# Tuning an antibody against a molybdopterin synthase subunit

The target was the molybdopterin synthase sulfur carrier subunit from Hypocreomycetidae: MSATAASTGQCTVLYFAAASSYTGRESETFPAPVPLAQLLAAVERRHPGIRARVLDSCLVTVNLDYVDVPQPGIDDAGVVIQAADEVAIIPPVSSG

The starting antibody Fv, with its heavy chain (HC) and light chain (LC) each numbered sequentially: VH: EVTLKESGPALVKPTQTLTLTCTFSGFSLTDEGIEVGWIRQPPGKALEWLANIAYDDEKDYNPSLKNRLTISKDTSKNQVVLTMTNMDPVDTATYYCARGDDFEELVWGQGTMVTVSS VL: DIQMTQSPSSLSASVGDRVTITCLASEDILGLLAWYQQKPGKAPKLLIYAATVLQSGVPSRFSGSGSGTDYTLTISSLQPEDFATYYCQQQYSRRYTFGGGTKVEIK

Modelled complex:
Amino acid sequence: MSATAASTGQCTVLYFAAASSYTGRESETFPAPVPLAQLLAAVERRHPGIRARVLDSCLVTVNLDYVDVPQPGIDDAGVVIQAADEVAIIPPVSSG
Amino acid sequence: EVTLKESGPALVKPTQTLTLTCTFSGFSLTDEGIEVGWIRQPPGKALEWLANIAYDDEKDYNPSLKNRLTISKDTSKNQVVLTMTNMDPVDTATYYCARGDDFEELVWGQGTMVTVSS
Amino acid sequence: DIQMTQSPSSLSASVGDRVTITCLASEDILGLLAWYQQKPGKAPKLLIYAATVLQSGVPSRFSGSGSGTDYTLTISSLQPEDFATYYCQQQYSRRYTFGGGTKVEIK
């Protein structure tokens, strides 16, 4: 029922690899609904410097589906993240 | 339920120091992302942000008032305190505390009117 | 420091008119902008957050747009209950900078 009548209030951002190392966390919650561009801006607000260090090179999934990552200042905010959505920040794996 | 309440004097004389306390419930200032701030509004005039203190102990002040403002928190008492020195009649306003969390709606206290007059 | 310049400072309009209020930030705020409505004697009420997202319970005649430094609140068909002062507020930093406000009067 919560998917149909979506819980108001919170989505979850999951941090993998370098994103987890940079934030010191495996996950965080953020208010929802929110467009992906503004969610990523809020991640940067909480974790200064993360855009250049991590987010610019990451893949992003929403509920396990890859999505296009919006660029700052571009007139396309991306998909709207809903309450209870899970947004994964997946940096590239270093191949050495 | 999140609530915030401002307390302090309703009347302050010019040059005195104002101390306002925000007592809140329904959240902890140790919760990640949480901020508590102060905003004032002189009668009939615009909202003016004063200061913030965040869960990670970062403090921010309105640059035009920075030398007069001090913000602190007591997490065990669920309180945030604002001190503003050298009060002047132009500082007469309703003072609000508010909880912020990124782009969520600010949750406002009821406000307390502070009049600065001899 | 981010400065928010809001225009106009006041306007008068008739019921049914389309009203547009603008807010300019001194630097890119990445779409992290809120619009508040305030009626006399009351705390401000959130209308729009993240530049474009309508707060729950807010009528659909309100909409927000913009990116970068330029943002707009639109009321598509002004109603008598929309008499209020409107504020933009940047959500990019922990400095909750507000615009100077726009007083909307109904003719």

Every structure, gain, loss and tie described here was a computational estimate rather than a measurement.

## The CDR3 loops and the target's R45

The first trial combined HC F103V with LC R94D. HC F103 rested against the target's P31, V34 and A42, while LC R94 sat near another positive charge, target R45. The pair was predicted to weaken binding greatly and was dropped. The pose shifted, the aspartate formed a salt bridge with R45, and the valine no longer reached A42. Lost hydrophobic contact may have contributed, though either mutation could have been responsible.

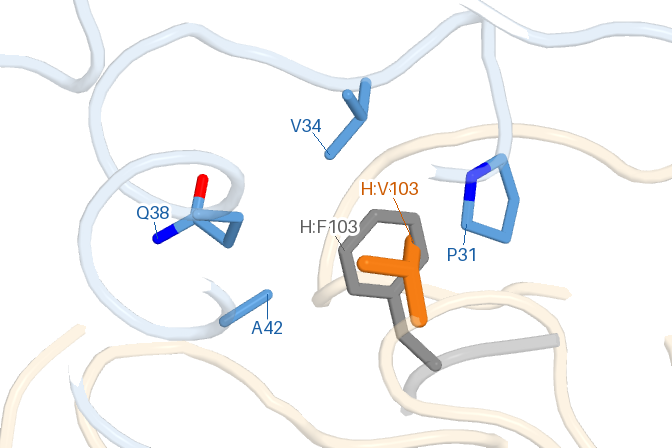
HC F103V, with the old side chain in gray, the new one in orange, and target P31, V34, Q38 and A42 in blue. The close-ups each come from a single predicted structure, whose polar contacts are dashed; the discussion ignores those that don't recur across predictions.

Next, LC Y92W replaced a CDR-L3 tyrosine that only grazed target R45. The result was a large predicted gain, and this design became the baseline. The tryptophan lay against the target's A41, E44 and R45, so its broader ring probably covered that helix better. Elsewhere, HC E32 gained a hydrogen bond to target T29 and LC R94 settled against R45, while LC S93 lost its backbone hydrogen bond to that arginine.

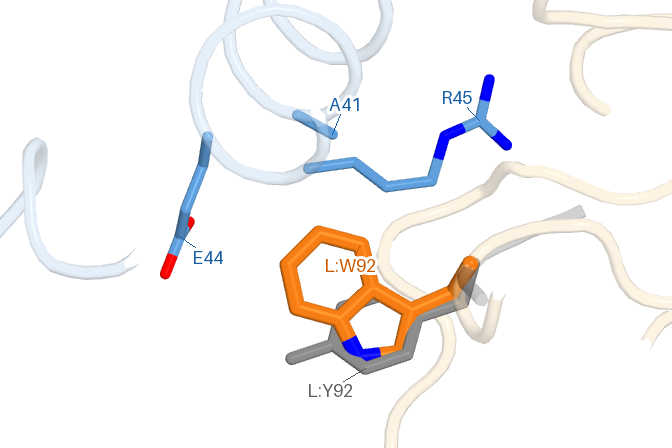
LC Y92W beside target A41, E44 and R45.

LC R94D was then tried alone, changing the arginine that now leaned on target R45. It came out far behind in the prediction. The aspartate turned a like-charge pairing into a salt bridge, normally a favorable exchange, so the contacts offered no clear explanation. Perhaps the long arginine's packing was worth more than the charge match.

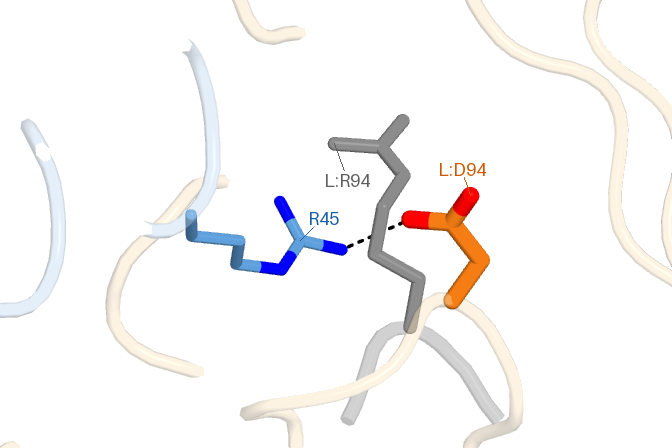
LC R94D beside target R45.

The following trial paired HC D102W with LC A50T. In CDR-H3, D102 touched the target's P31 and A42, made salt bridges with R45 and R46, and hydrogen-bonded to R45 through its backbone. LC A50 touched target Q38. A much weaker binder was expected. The threonine still met Q38, but the tryptophan merely rested on R46. Removing the charge that served both arginines was the likelier cause, although it was not tested separately.

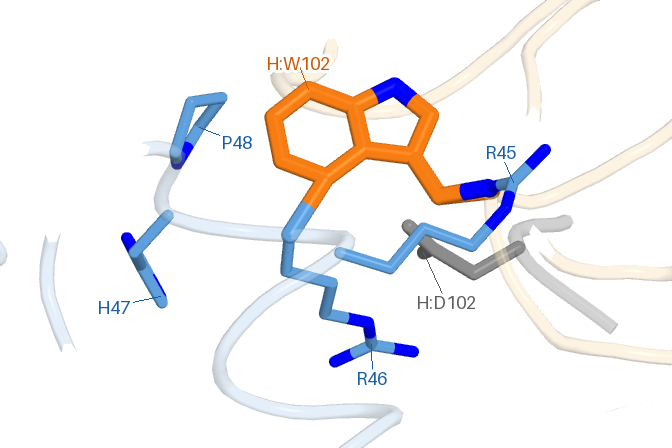
HC D102W with target R45, R46, H47 and P48, the old binder superimposed on the new pose.

HC D101N and LC V53K changed residues lying against two target prolines, P31 and P35 respectively. Together they produced a large predicted loss. The asparagine only brushed P31, and the lysine found no stable partner. Hydrogen bonds from LC L30 to target Q38 and from LC Y49 to target P33 also disappeared, suggesting that the disturbance spread across the light chain's contacts.

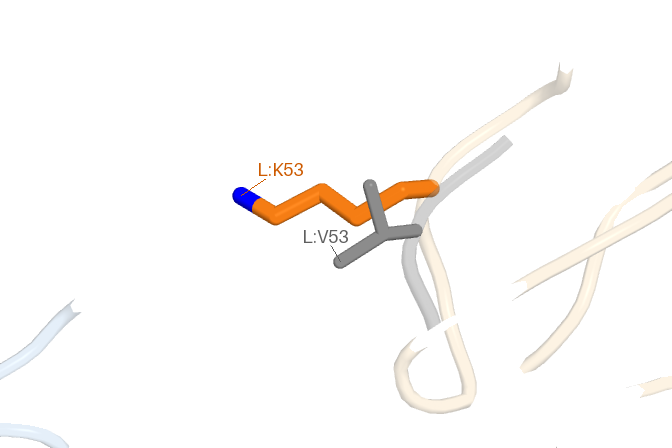
LC V53K, the old binder superimposed on the new pose, with no target residue near enough to draw.

LC W92Y restored the original tyrosine alongside LC Y96R. The tryptophan had covered target A41, E44 and R45, whereas LC Y96 scarcely reached R45. Predicted binding was about unchanged, and the baseline kept its tryptophan. The restored tyrosine hydrogen-bonded to E44, and the new arginine sat near the like-charged R45. That arginine may somehow have offset the smaller ring, but the contacts did not explain the tie.

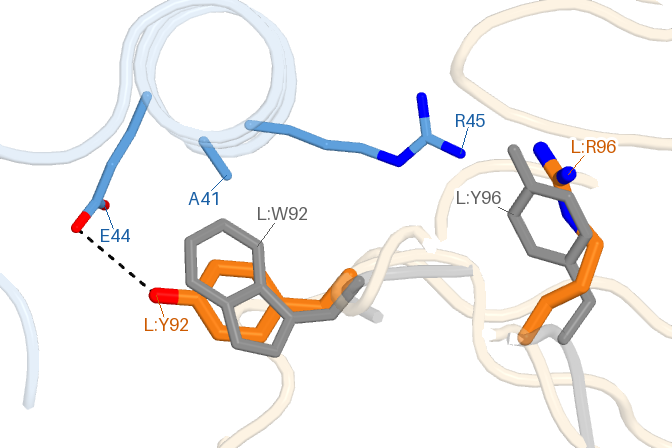
LC W92Y and LC Y96R with target A41, E44 and R45.

## The light chain along the target's loop and helix

LC Y49F removed the hydroxyl from a framework tyrosine that hydrogen-bonded to the backbone of target P33. This was predicted to weaken binding. Phenylalanine could not make that bond and was left skimming P33, which suggested that the hydroxyl was a useful anchor.

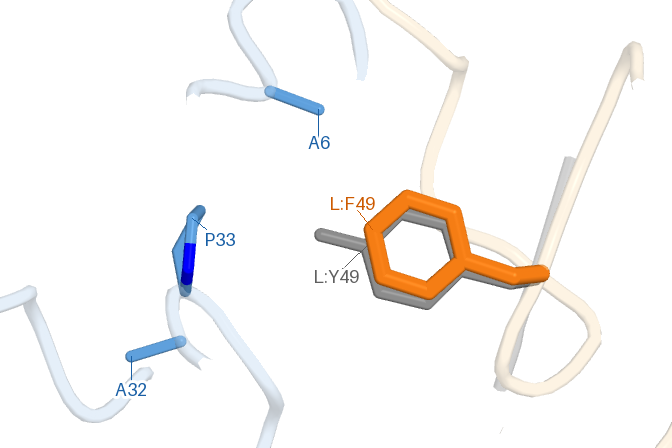
LC Y49F with target A6, A32 and P33.

In CDR-L1, LC G31V added a side chain where glycine had made only faint contact with target Q38. The predicted loss was large. Valine pressed against Q38 and LC S67 reached target G73, but the backbone of LC L30 lost its hydrogen bond to Q38. A branched residue may have crowded this spot or strained a loop shape that glycine allowed.

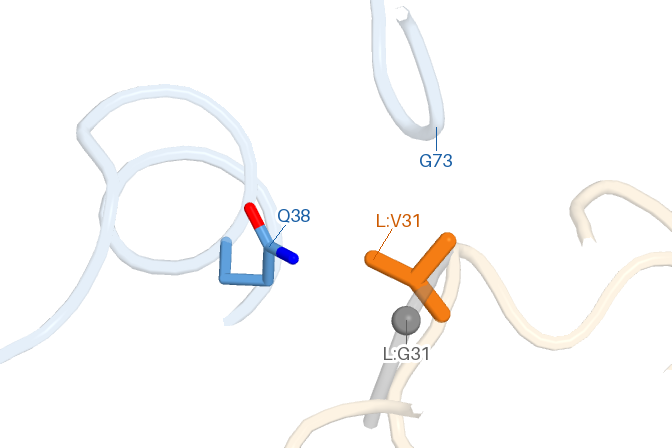
LC G31V with target Q38 and G73.

LC Q91D placed an acid at a CDR-L3 position whose backbone hydrogen-bonded to target R45. It came out behind in the prediction. The backbone bond survived, but no salt bridge to R45 appeared. HC E32 traded its hydrogen bond to target T29 for a salt bridge with R46, and LC R94 stopped resting on R45. The new charge may have unsettled its surroundings without finding a partner.

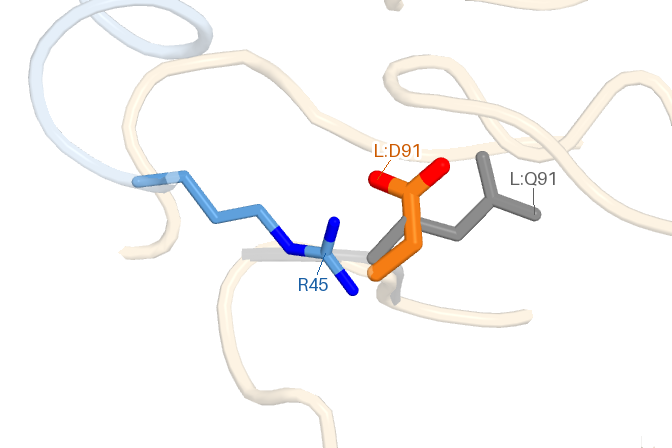
LC Q91D beside target R45.

LC L30I reshaped a leucine that touched target A41 and bonded to Q38 through its backbone. The variant was expected to be a weaker binder. Isoleucine kept both interactions and even reached target P72, so the local contacts did not account for the result. LC R94 again lost its packing against target R45, a possible indirect cost.

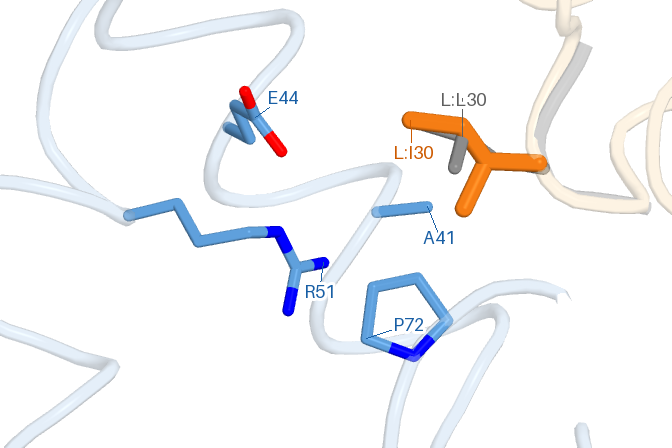
LC L30I with target A41, E44, R51 and P72.

LC L30Y changed the same leucine, this time with LC W92Y replacing the ring over target A41, E44 and R45. Binding was predicted to weaken sharply. LC Y30 still touched A41 but lost the backbone bond to Q38, while LC A50 gained one. LC Y92 touched and hydrogen-bonded to E44 alone. Reduced coverage of the helix and extra bulk in CDR-L1 were both plausible causes.

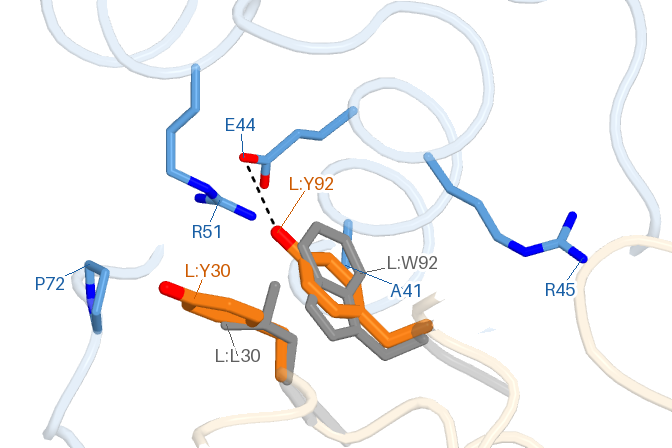
LC L30Y and LC W92Y with target A41, E44, R45, R51 and P72.

## CDR-H3 and its light chain neighbors

HC F103L altered the ring nestled among the target's P31, V34, Q38 and A42. It brought a predicted loss. Leucine held on to P31 and V34 but reached neither Q38 nor A42. Hydrophobicity alone was apparently not enough, since phenylalanine also had the size and shape to span from the target's loop to its helix.

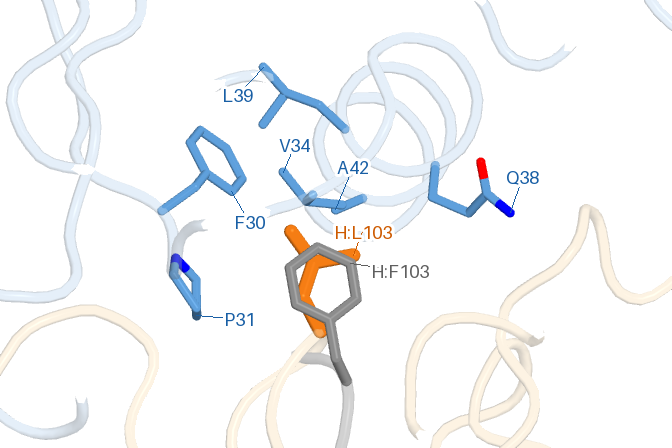
HC F103L with target F30, P31, V34, Q38, L39 and A42.

HC F103W changed that same spanning ring, while LC G31L replaced the glycine at the edge of target Q38. The pair came out far behind in the prediction. Tryptophan added contacts with target F30 and L39 and a hydrogen bond to the P31 backbone, and leucine leaned on Q38. However, LC L30 lost its bond to Q38, and HC D102 left target A42. The resemblance to LC G31V made the glycine's replacement a suspect, without clearing the tryptophan.

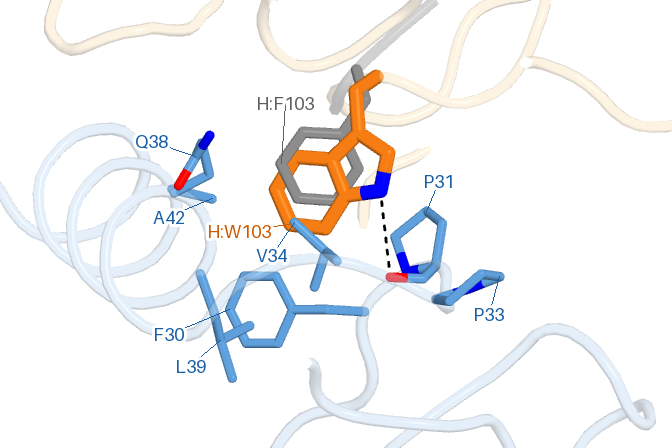
HC F103W with target F30, P31, P33, V34, Q38, L39 and A42.

Another trial joined HC E104A to LC Q91N. The glutamate had no lasting contact with the target, and the glutamine bonded to target R45 through its backbone. The combination was predicted to strengthen binding, and both mutations entered the baseline. Alanine likewise made no lasting contact and asparagine kept the backbone bond, leaving the gain unexplained at these sites. Shedding a spare charge or fitting the loops together better might have helped, but neither mutation could be credited alone.

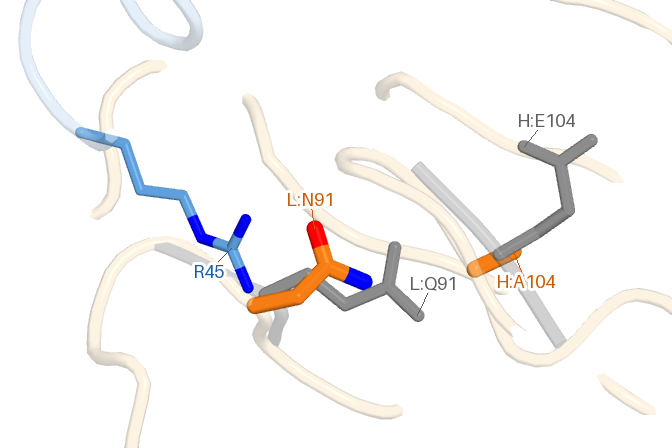
LC Q91N and HC E104A with target R45.

LC Y49W and LC V53K then changed the tyrosine bonded to the backbone of target P33 and the valine against P35. This design was expected to be a far weaker binder. Lysine kept contact with P35, but tryptophan lost the hydrogen bond and only brushed P33 and V34. Other contacts also went, including a hydrogen bond that LC Y96 made to target R45 in the new baseline. As with LC Y49F, the missing hydroxyl probably contributed.

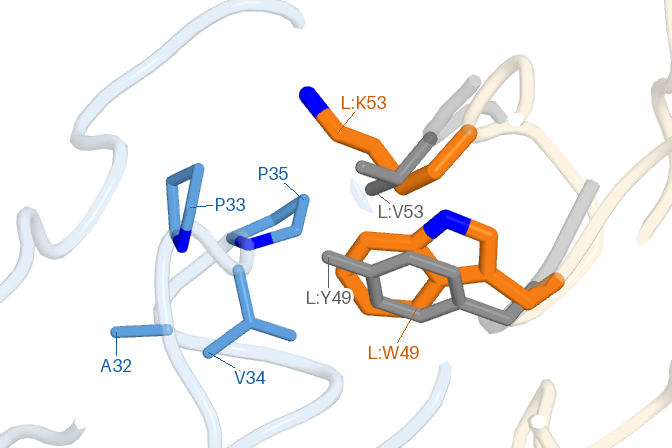
LC V53K and LC Y49W with target A32, P33, V34 and P35.

HC F103W was also paired with LC L32Q. The phenylalanine touched target P31, V34, Q38 and A42, and the leucine lay against Q38 and A41. The outcome was a predicted loss. Tryptophan preserved the ring's contacts and bonded to the P31 backbone, while glutamine stayed on A41 and exchanged packing against Q38 for a bond to its backbone. These hydrogen bonds may not have repaid the cost of taking polar groups out of water.

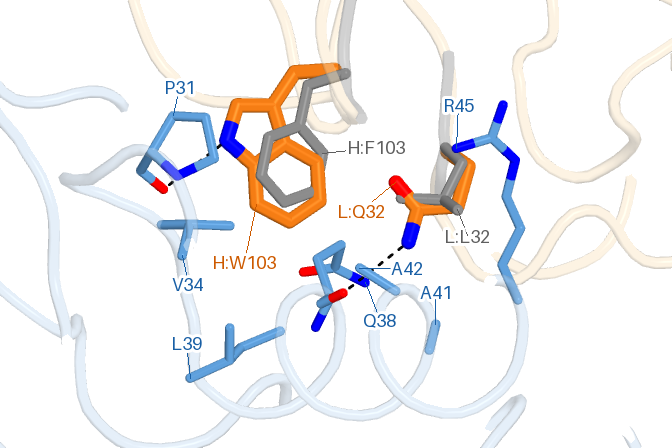
HC F103W and LC L32Q with target P31, V34, Q38, L39, A41, A42 and R45.

## The interface as a whole

The best design carried LC Y92W, LC Q91N and HC E104A, and came out far ahead of the start in the prediction.

Its sequence: VH: EVTLKESGPALVKPTQTLTLTCTFSGFSLTDEGIEVGWIRQPPGKALEWLANIAYDDEKDYNPSLKNRLTISKDTSKNQVVLTMTNMDPVDTATYYCARGDDFAELVWGQGTMVTVSS VL: DIQMTQSPSSLSASVGDRVTITCLASEDILGLLAWYQQKPGKAPKLLIYAATVLQSGVPSRFSGSGSGTDYTLTISSLQPEDFATYYCQQNWSRRYTFGGGTKVEIK

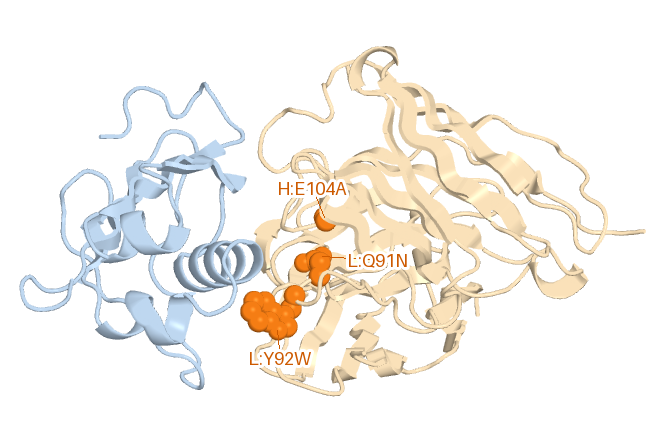
The final complex, with the target in pale blue, the binder in pale orange, and side chains that differ from the start as orange spheres.

The predictions favored a binder that covered both the target's P31–P35 loop and its Q38–R46 helix. Phenylalanine at HC 103 spanned the two, and every design with a smaller or larger residue there fell behind. Tryptophan at LC 92 covered the helix and gave the only predicted gain traceable to one mutation, although tyrosine paired with LC R96 matched it.

Around those rings, the favored designs kept an acid at HC 102 for target R45 and R46, supported by HC E35, which was never varied. They also kept a tyrosine hydroxyl at LC 49 for the P33 backbone, leucines at LC 30 and 32, and compact nonpolar residues at LC 50 and 53. Asparagine at LC 91 and alanine at HC 104 were favored as a pair.

The predictions argued against bulk at LC G31 and against aspartate at LC 91 or 94, despite the nearby target arginine. A new salt bridge or hydrogen bond was no guarantee of a predicted gain, especially when it displaced existing packing.